Researcher: The target is an HTH MarR-type domain-containing protein from Alphaproteobacteria, possibly just one domain of it: MDQAPIIPLLEAIELFKCSTPMFQSKFDYAILVLVAGAERRSEDCTMTQIQRRLGVSYPTARRAIQRLVDVKIVKISSSQEDSRSTCLVFTENGRQKFGQFADQVSLEFTRLKPVLSA

The starting design is a 93-residue minibinder: SPDLTPEERRERRARNEREADRLIDEAVERMRERAKRRDIEDAALDELFRTGLDIAFLDDVDREVLSRQLPRLIEKLKKAVAEAREEKRRAAQ

Predicted starting complex, target first:
Amino acid sequence: MDQAPIIPLLEAIELFKCSTPMFQSKFDYAILVLVAGAERRSEDCTMTQIQRRLGVSYPTARRAIQRLVDVKIVKISSSQEDSRSTCLVFTENGRQKFGQFADQVSLEFTRLKPVLSA
Amino acid sequence: SPDLTPEERRERRARNEREADRLIDEAVERMRERAKRRDIEDAALDELFRTGLDIAFLDDVDREVLSRQLPRLIEKLKKAVAEAREEKRRAAQ
């Protein structure tokens, strides 16, 4: 397969992996996708859902989340359904940065659509 | 991280290659199922996006795993698109 059409996608992914604090750990992408999905659906993204998706112990999930909180990409908030429960939401900075990443990567993947049809 | 021995790096790369293989197989299965209800090419593009990013963010992966596996994902999705189109063409006869 000719790899020339995928090089811009590889470069965009590498740039974001190297240049942003929100992709320093293997769990970061998985957590941020859960947060983004819940936000799009107007649902809570709870600590339990994150632990379940990551398949790790609760302390491990908490540490991964705390790293993203410490770099101000996400913050802990109260659950809409149960104010005693906590959930994870984007900060304004995190939403903008993740949105920029998602937009740029989606553009590069869309450029590959004709390759899928050929 | 940065202090892996060459053997540890090789083993981690091998593990990531096996996980990417599994992710690709699952993507093709999801694409085929979704294509029954959706536009075939859109279903394939959604899986390319989703699974390509999952592979790109396998932890500690250098670009070698992604550079090998993304073309494989694309080739498998292209094959599945062709097969889904043939199935729909036959059903319309």
């Amino acid at each position: 397969m000719d790899q020339a059409p995928i090089i811009p996608l590889l470069e965009a992914i590498e740039l974001f992996k190297c240049s942003t604090p929100m992709f320093q750990s293997k769990f970061d992408y998985a957590i941020l996708v859960l947060v983004a999905g819940a936000e799009r659906r107007s649902e809570d993204c709870t600590m339990t859902q994150i632990q379940r998706r990551l398949g790790v112990s609760y302390p491990t999930a908490r540490r991964a989340i705390q790293r993203l909180v410490d770099v101000k990409i996400v913050k802990i908030s109260s659950s809409q359904e149960d104010s005693r429960s906590t959930c994870l939401v984007f900060t304004e900075n995190g939403r903008q940065k993740f949105g920029q990443f998602a937009d740029q990567v989606s553009l590069e993947f869309t450029r590959l659509k004709p390759v899928l049809s050929a | 991280s940065p202090d892996l021995t060459p053997e540890e790096r090789r083993e981690r790369r091998a593990r990531n290659e096996r996980e990417a293989d599994r992710l690709i197989d699952e993507a093709v299965e999801r694409m085929r199922e979704r294509a029954k209800r959706r536009d075939i090419e859109d279903a394939a593009l959604d899986e390319l996006f989703r699974t390509g990013l999952d592979i790109a963010f396998l932890d500690d992966v250098d670009r070698e795993v992604l550079s090998r596996q993304l073309p494989r994902l694309i080739e498998k999705l292209k094959k599945a698109v062709a097969e889904a189109r043939e199935e729909k063409r036959r059903a319309a006869q």

How does it sit?

Modeller: All structures and binding effects here are computed, with nothing measured. The binder's helix 2 lays L45, L48, F49, L53 and F57 across a largely hydrophobic target surface that includes Y29, F101, V105, F109 and L116. Helix 3 covers the target's N-terminal stretch, from Q3 to E14, and reaches its C-terminal end. The binder's D42 forms a salt bridge with target K113.

Researcher: The first round is A44→R, in helix 2, where the alanine grazes target L116. Is predicted binding worse or better?

Modeller: Far worse, with no reliable pose for the complex. A long, charged arginine may not fit where a methyl group sits. The starting design remains the parent, the design each mutation is made on and compared with.

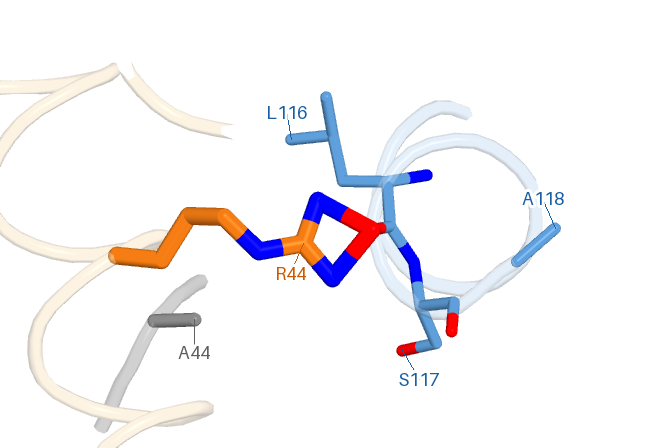
A44→R near target L116, S117 and A118, with the old side chain gray, the new one orange and target residues blue. Throughout, dashed lines are the polar contacts of just the one model drawn; the text counts only contacts that most of the models share.

Researcher: F49 in helix 2 rests on target V105, S106 and F109. Is F49→L bad news for binding?

Modeller: The prediction is neutral, so the parent stays. Leucine keeps only F109, which suggests that this hydrophobic contact is enough here.

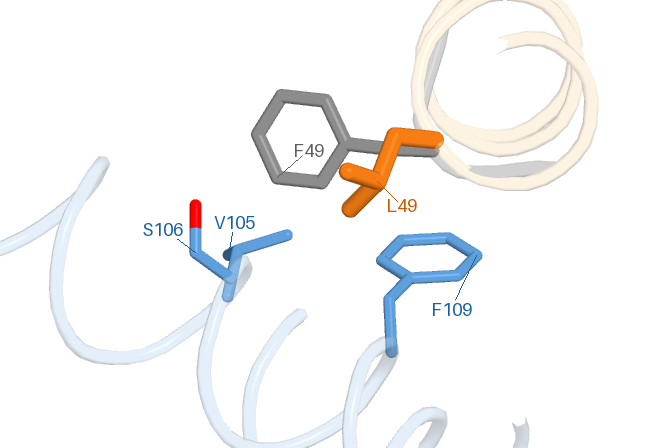
F49→L with target V105, S106 and F109.

Researcher: D42→Y replaces the helix 2 aspartate paired with target K113. Better, worse or a tie?

Modeller: Much worse in the prediction, and the variant cannot be placed with confidence. Tyrosine removes the negative charge facing the lysine and adds bulk, and either could be responsible.

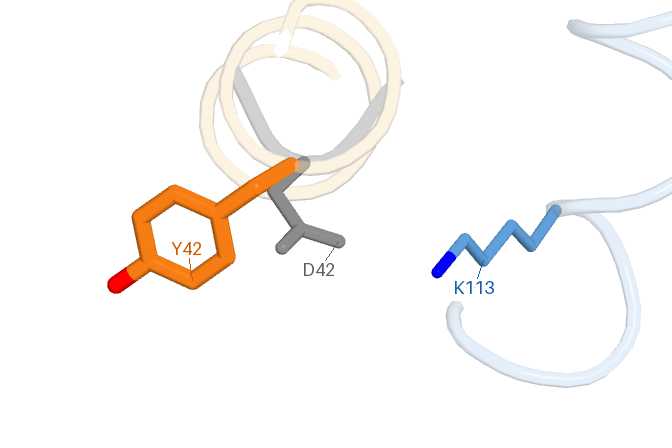
D42→Y beside target K113, with the variant laid onto the parent's pose.

Researcher: E75 in helix 3 has no lasting contact with the target. Does E75→D bind more tightly or more loosely in the model?

Modeller: About the same, and it is not kept. Aspartate touches target M1, but preserving the charge at a peripheral position probably changes little.

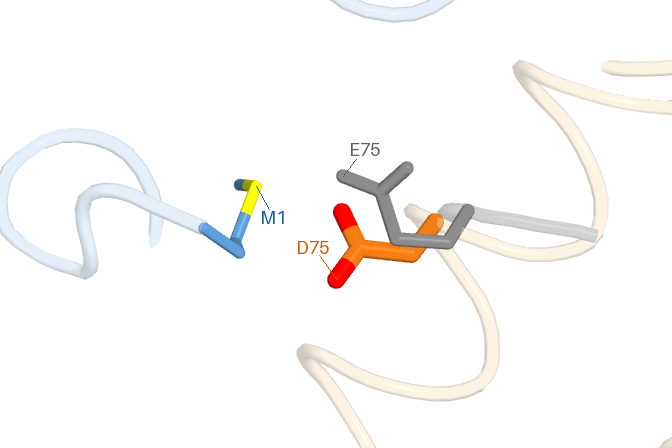
E75→D with target M1.

Researcher: L45 in helix 2 lies against target T110, K113 and L116. Would L45→F improve the binder?

Modeller: Probably, yes. Predicted binding rises, and this becomes the parent. Phenylalanine keeps T110 and K113 and trades L116 for F109. Its broad ring may cover this patch better, meeting both an aromatic neighbour and the lysine's hydrocarbon stem. That seems to outweigh losses elsewhere: binder L48 leaves target L112, L70 eases off I6, and R85 loses its hydrogen bond to the S117 backbone.

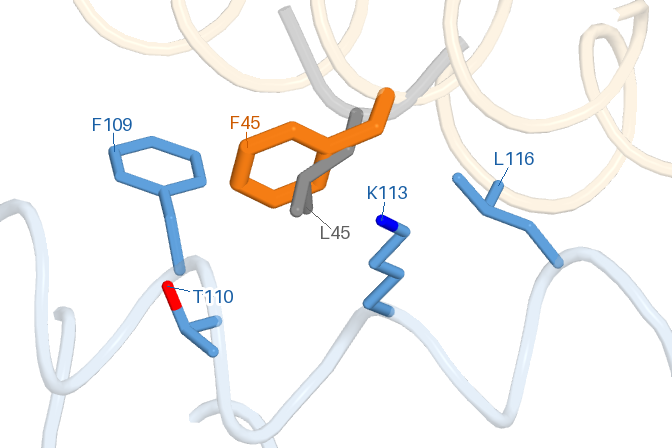
L45→F with target F109, T110, K113 and L116.

Researcher: G52 in helix 2 just brushes target F109. Does G52→L weaken binding?

Modeller: Yes, sharply by the prediction, and no trustworthy pose emerges. Having no side chain, glycine probably lets the helix lie close to the target, and leucine would wedge them apart.

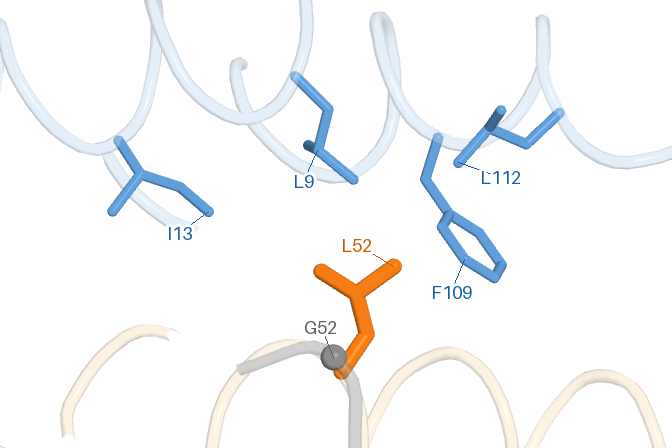
G52→L with target L9, I13, F109 and L112.

Researcher: Back to the binder's A44 and its light touch on target L116. Is A44→Y worse or better?

Modeller: It is predicted to be far worse, again without a dependable pose. A charged and an aromatic replacement give the same result, which points to size as the shared problem.

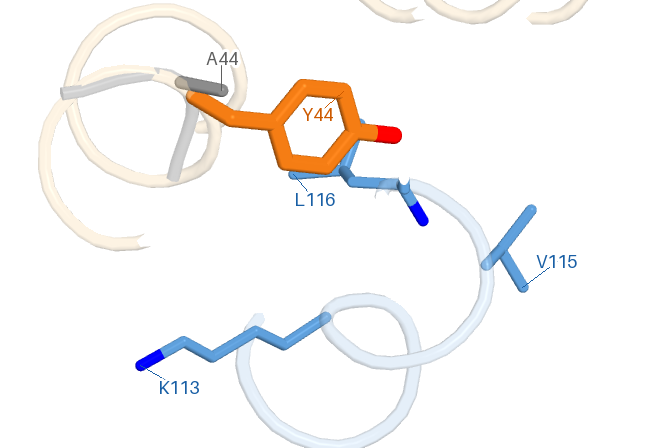
A44→Y near target K113, V115 and L116, with the variant laid onto the parent's pose.

Researcher: K78 in helix 3 leans on target V115 and L116. Is K78→M bad news?

Modeller: Yes, modelled binding suffers badly and the pose becomes uncertain. Methionine looks suited to those hydrophobic neighbours, so the contacts don't explain it. The lysine's charge may matter, perhaps near the target's C-terminus.

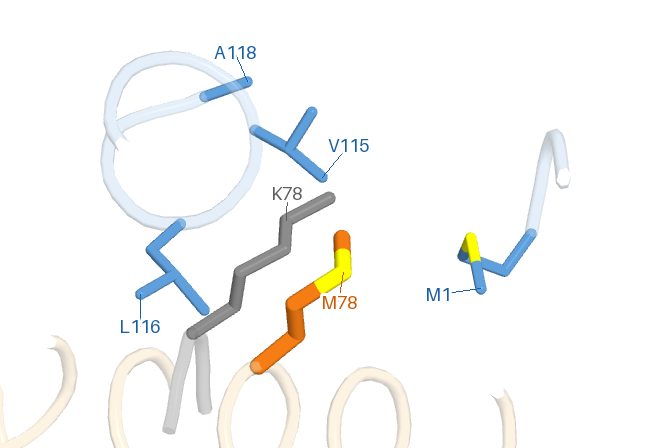
K78→M with target M1, V115, L116 and A118.

Researcher: S67 in helix 3 skims target Q3, I6 and L10. How would you label S67→E: better, worse or a tie?

Modeller: Better, as computed, so it joins F45 in the parent. The glutamate makes a hydrogen bond with target Q3 that involves the backbone. Binder F57 also gains contact with target I13, and R63 with L10. The longer polar side chain plausibly secures the target's N-terminal end.

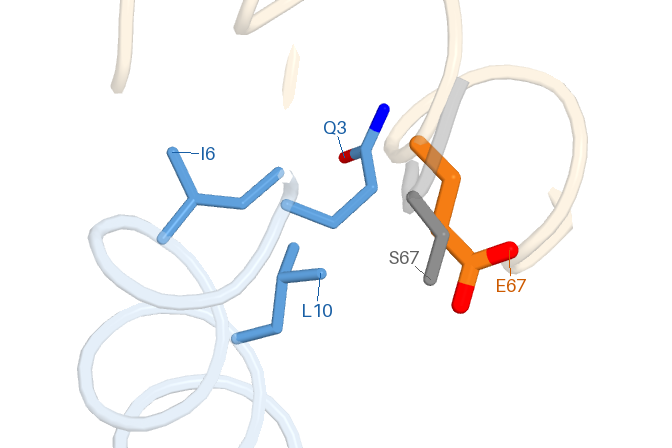
S67→E with target Q3, I6 and L10.

Researcher: V61, in the loop between helices 2 and 3, barely reaches target K17. Is V61→Q expected to bind more tightly or more loosely?

Modeller: Much more loosely. Glutamine finds no steady partner. Binder F57 loses target I13, D59 loses K26, and the salt bridge from R63 to E14 breaks, despite added packing around target L112, V115 and L116. Valine may shape the loop so that its neighbours line up.

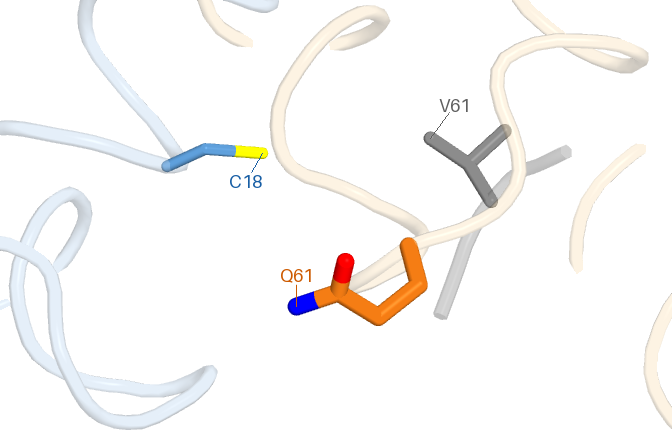
V61→Q near target C18, with the parent binder laid onto the new pose.

Researcher: L70 in helix 3 now only lightly touches target I6, L9 and L10. Would L70→F help?

Modeller: Probably not. It looks far worse, and the model settles on no convincing arrangement. A rigid ring may be too large for this spot, so light contact need not mean spare room.

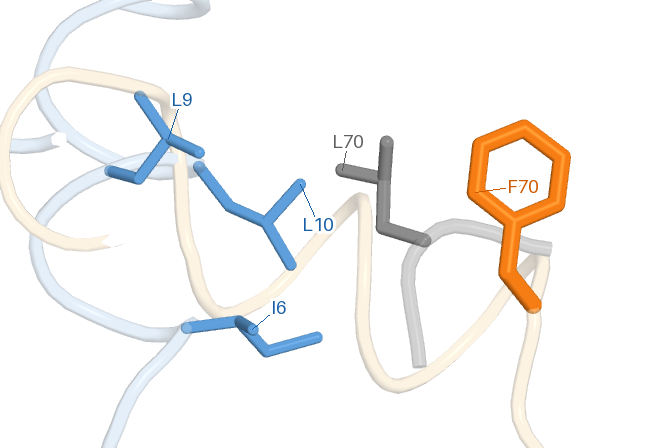
L70→F with target I6, L9 and L10, the variant laid onto the parent's pose.

Researcher: L53 in helix 2 sits against target Y29, V105 and F109. Does L53→V weaken binding?

Modeller: Yes, predicted binding falls. Valine holds Y29 and F109 but misses V105, and binder K78 loses target A118. It is probably too short, and its branching next to the backbone also suits a helix less well.

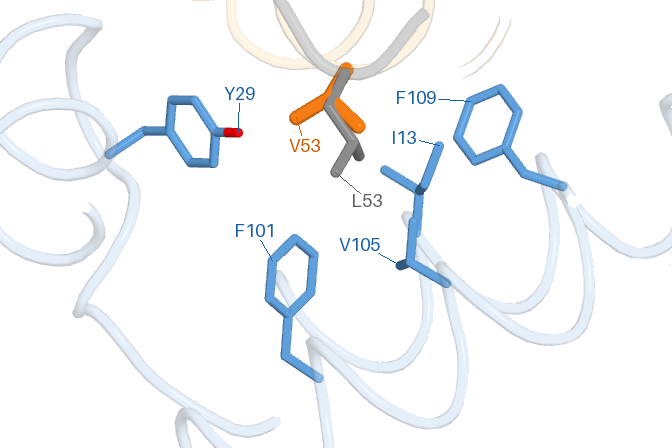
L53→V with target I13, Y29, F101, V105 and F109.

Researcher: And L53→F, replacing that same leucine: worse or better?

Modeller: Far worse in the model. The ring retains Y29, V105 and F109, but binder F49 loses target V105, F57 loses I13, and R63 loses its salt bridge to E14. The extra bulk seems to displace its neighbours. Taken with valine, this suggests a leucine-sized pocket.

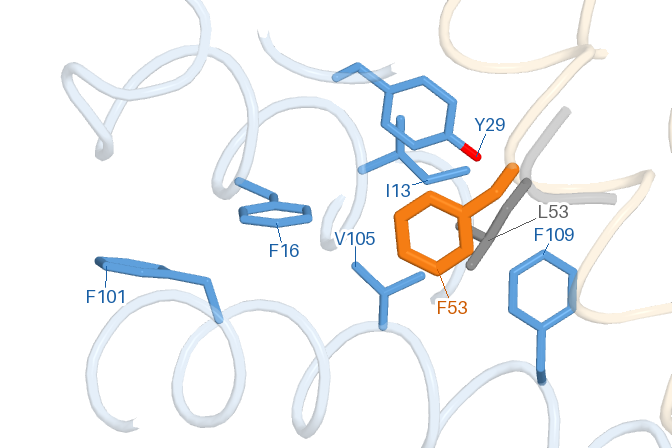
L53→F with target I13, F16, Y29, F101, V105 and F109.

Researcher: F57 in helix 2 nestles among target I13, K17, F23, Y29 and F101. Is F57→M bad news?

Modeller: Yes, computed binding drops. Methionine gives up I13 and F101, binder A56 also leaves I13, and the R63 salt bridge goes. Some added packing on target I6 and L112 does not compensate. A flat ring probably fills this aromatic pocket better than a flexible chain.

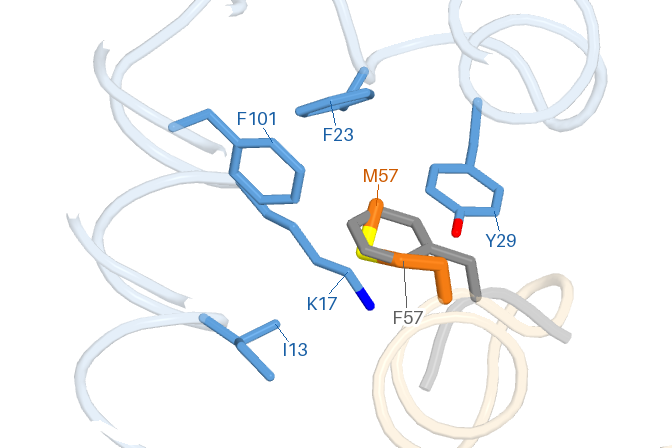
F57→M with target I13, K17, F23, Y29 and F101.

Researcher: L66 in helix 3 contacts target L10. Is L66→M better, worse or a tie?

Modeller: Better by the prediction, and it enters the parent alongside F45 and E67. Methionine still touches L10, while binder L70 regains target I6, L77 gains L116, and K78 lets go of A118. The unbranched side chain may allow helix 3 to settle more snugly.

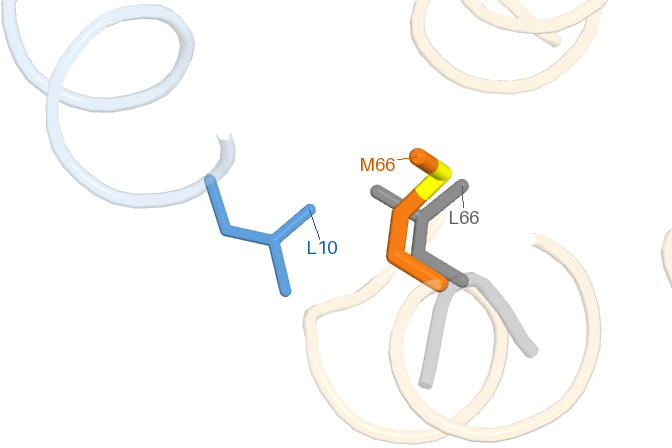
L66→M with target L10.

Researcher: D54 in helix 2 makes only glancing contact with target Y29. Is D54→S tighter or looser?

Modeller: Looser, the model predicts. Serine has no stable target contact, although binder R85 recovers its hydrogen bond to the S117 backbone. The contacts say little about why, but the aspartate's charge or reach may be useful.

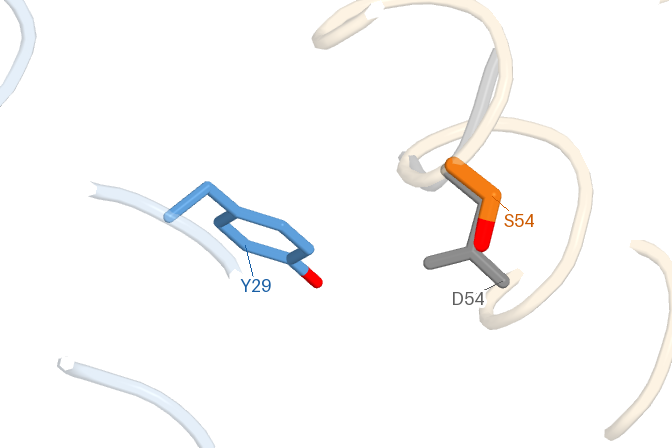
D54→S with target Y29.

Researcher: P71 in helix 3 currently meets target M1 and I6. Would P71→L make a better binder?

Modeller: Probably not. Predicted binding looks unchanged, and proline stays. Leucine adds contact with Q3, while binder E67 swaps its hydrogen bond to Q3 for packing on L10. The gains and loss may cancel.

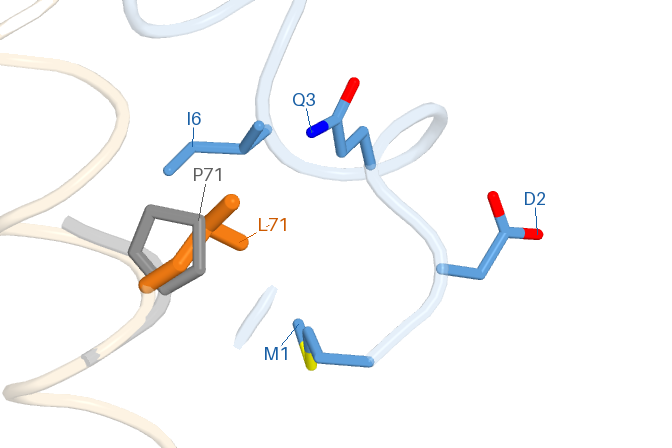
P71→L with target M1, D2, Q3 and I6.

Researcher: I40 in helix 2 has no persistent target contact. Does I40→P weaken binding?

Modeller: No, it looks unaffected in the model, and the parent stands. Proline makes no steady contact either, though binder L77 slips off target L116. Proline often disrupts helices, but is probably tolerated this near the start of one.

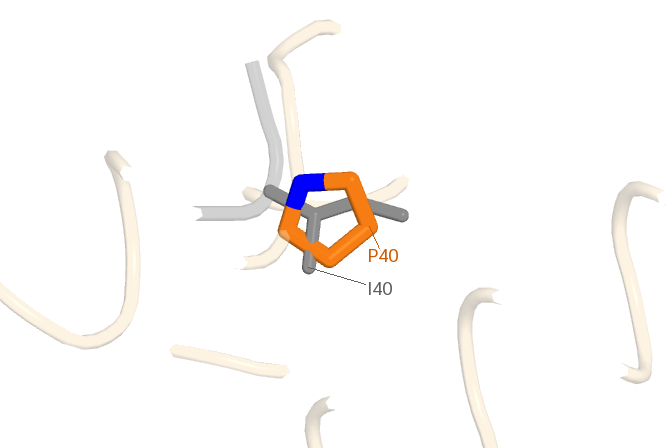
I40→P, with no target residue close enough to draw.

Researcher: Which design comes out best overall?

Modeller: The one carrying L45→F + S67→E + L66→M. It is predicted to bind far better than the start, with a confidently modelled interface.

Its sequence is: SPDLTPEERRERRARNEREADRLIDEAVERMRERAKRRDIEDAAFDELFRTGLDIAFLDDVDREVMERQLPRLIEKLKKAVAEAREEKRRAAQ

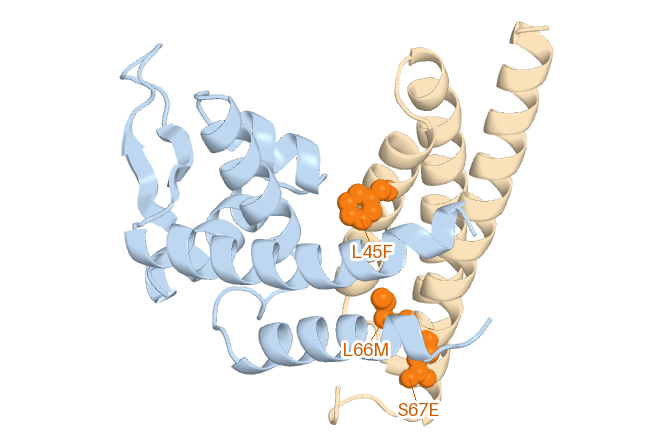
The final complex, with the target pale blue, the binder pale orange and side chains that differ from the start as orange spheres.

Researcher: So what does this target want from a binder?

Modeller: The predictions favor a closely fitted hydrophobic face on helix 2. That means phenylalanine at binder position 45 against target F109, T110 and K113, leucine at 53 against Y29, V105 and F109, and phenylalanine at 57 among I13, F23, Y29 and F101. Position 49 accepts phenylalanine or leucine. On helix 3, they favor methionine at 66 against target L10 and glutamate at 67 beside Q3.

Around that core, the preferred design pairs binder D42 with target K113, D59 with K26 and R63 with E14, though only the first of those binder residues is mutated here. The predictions also favor keeping the binder's D54, V61 and K78, while positions 40, 71 and 75 tolerate the changes tried. Above all, they argue against extra bulk at binder A44, G52, L53 and L70, even where the existing side chain hardly touches the target.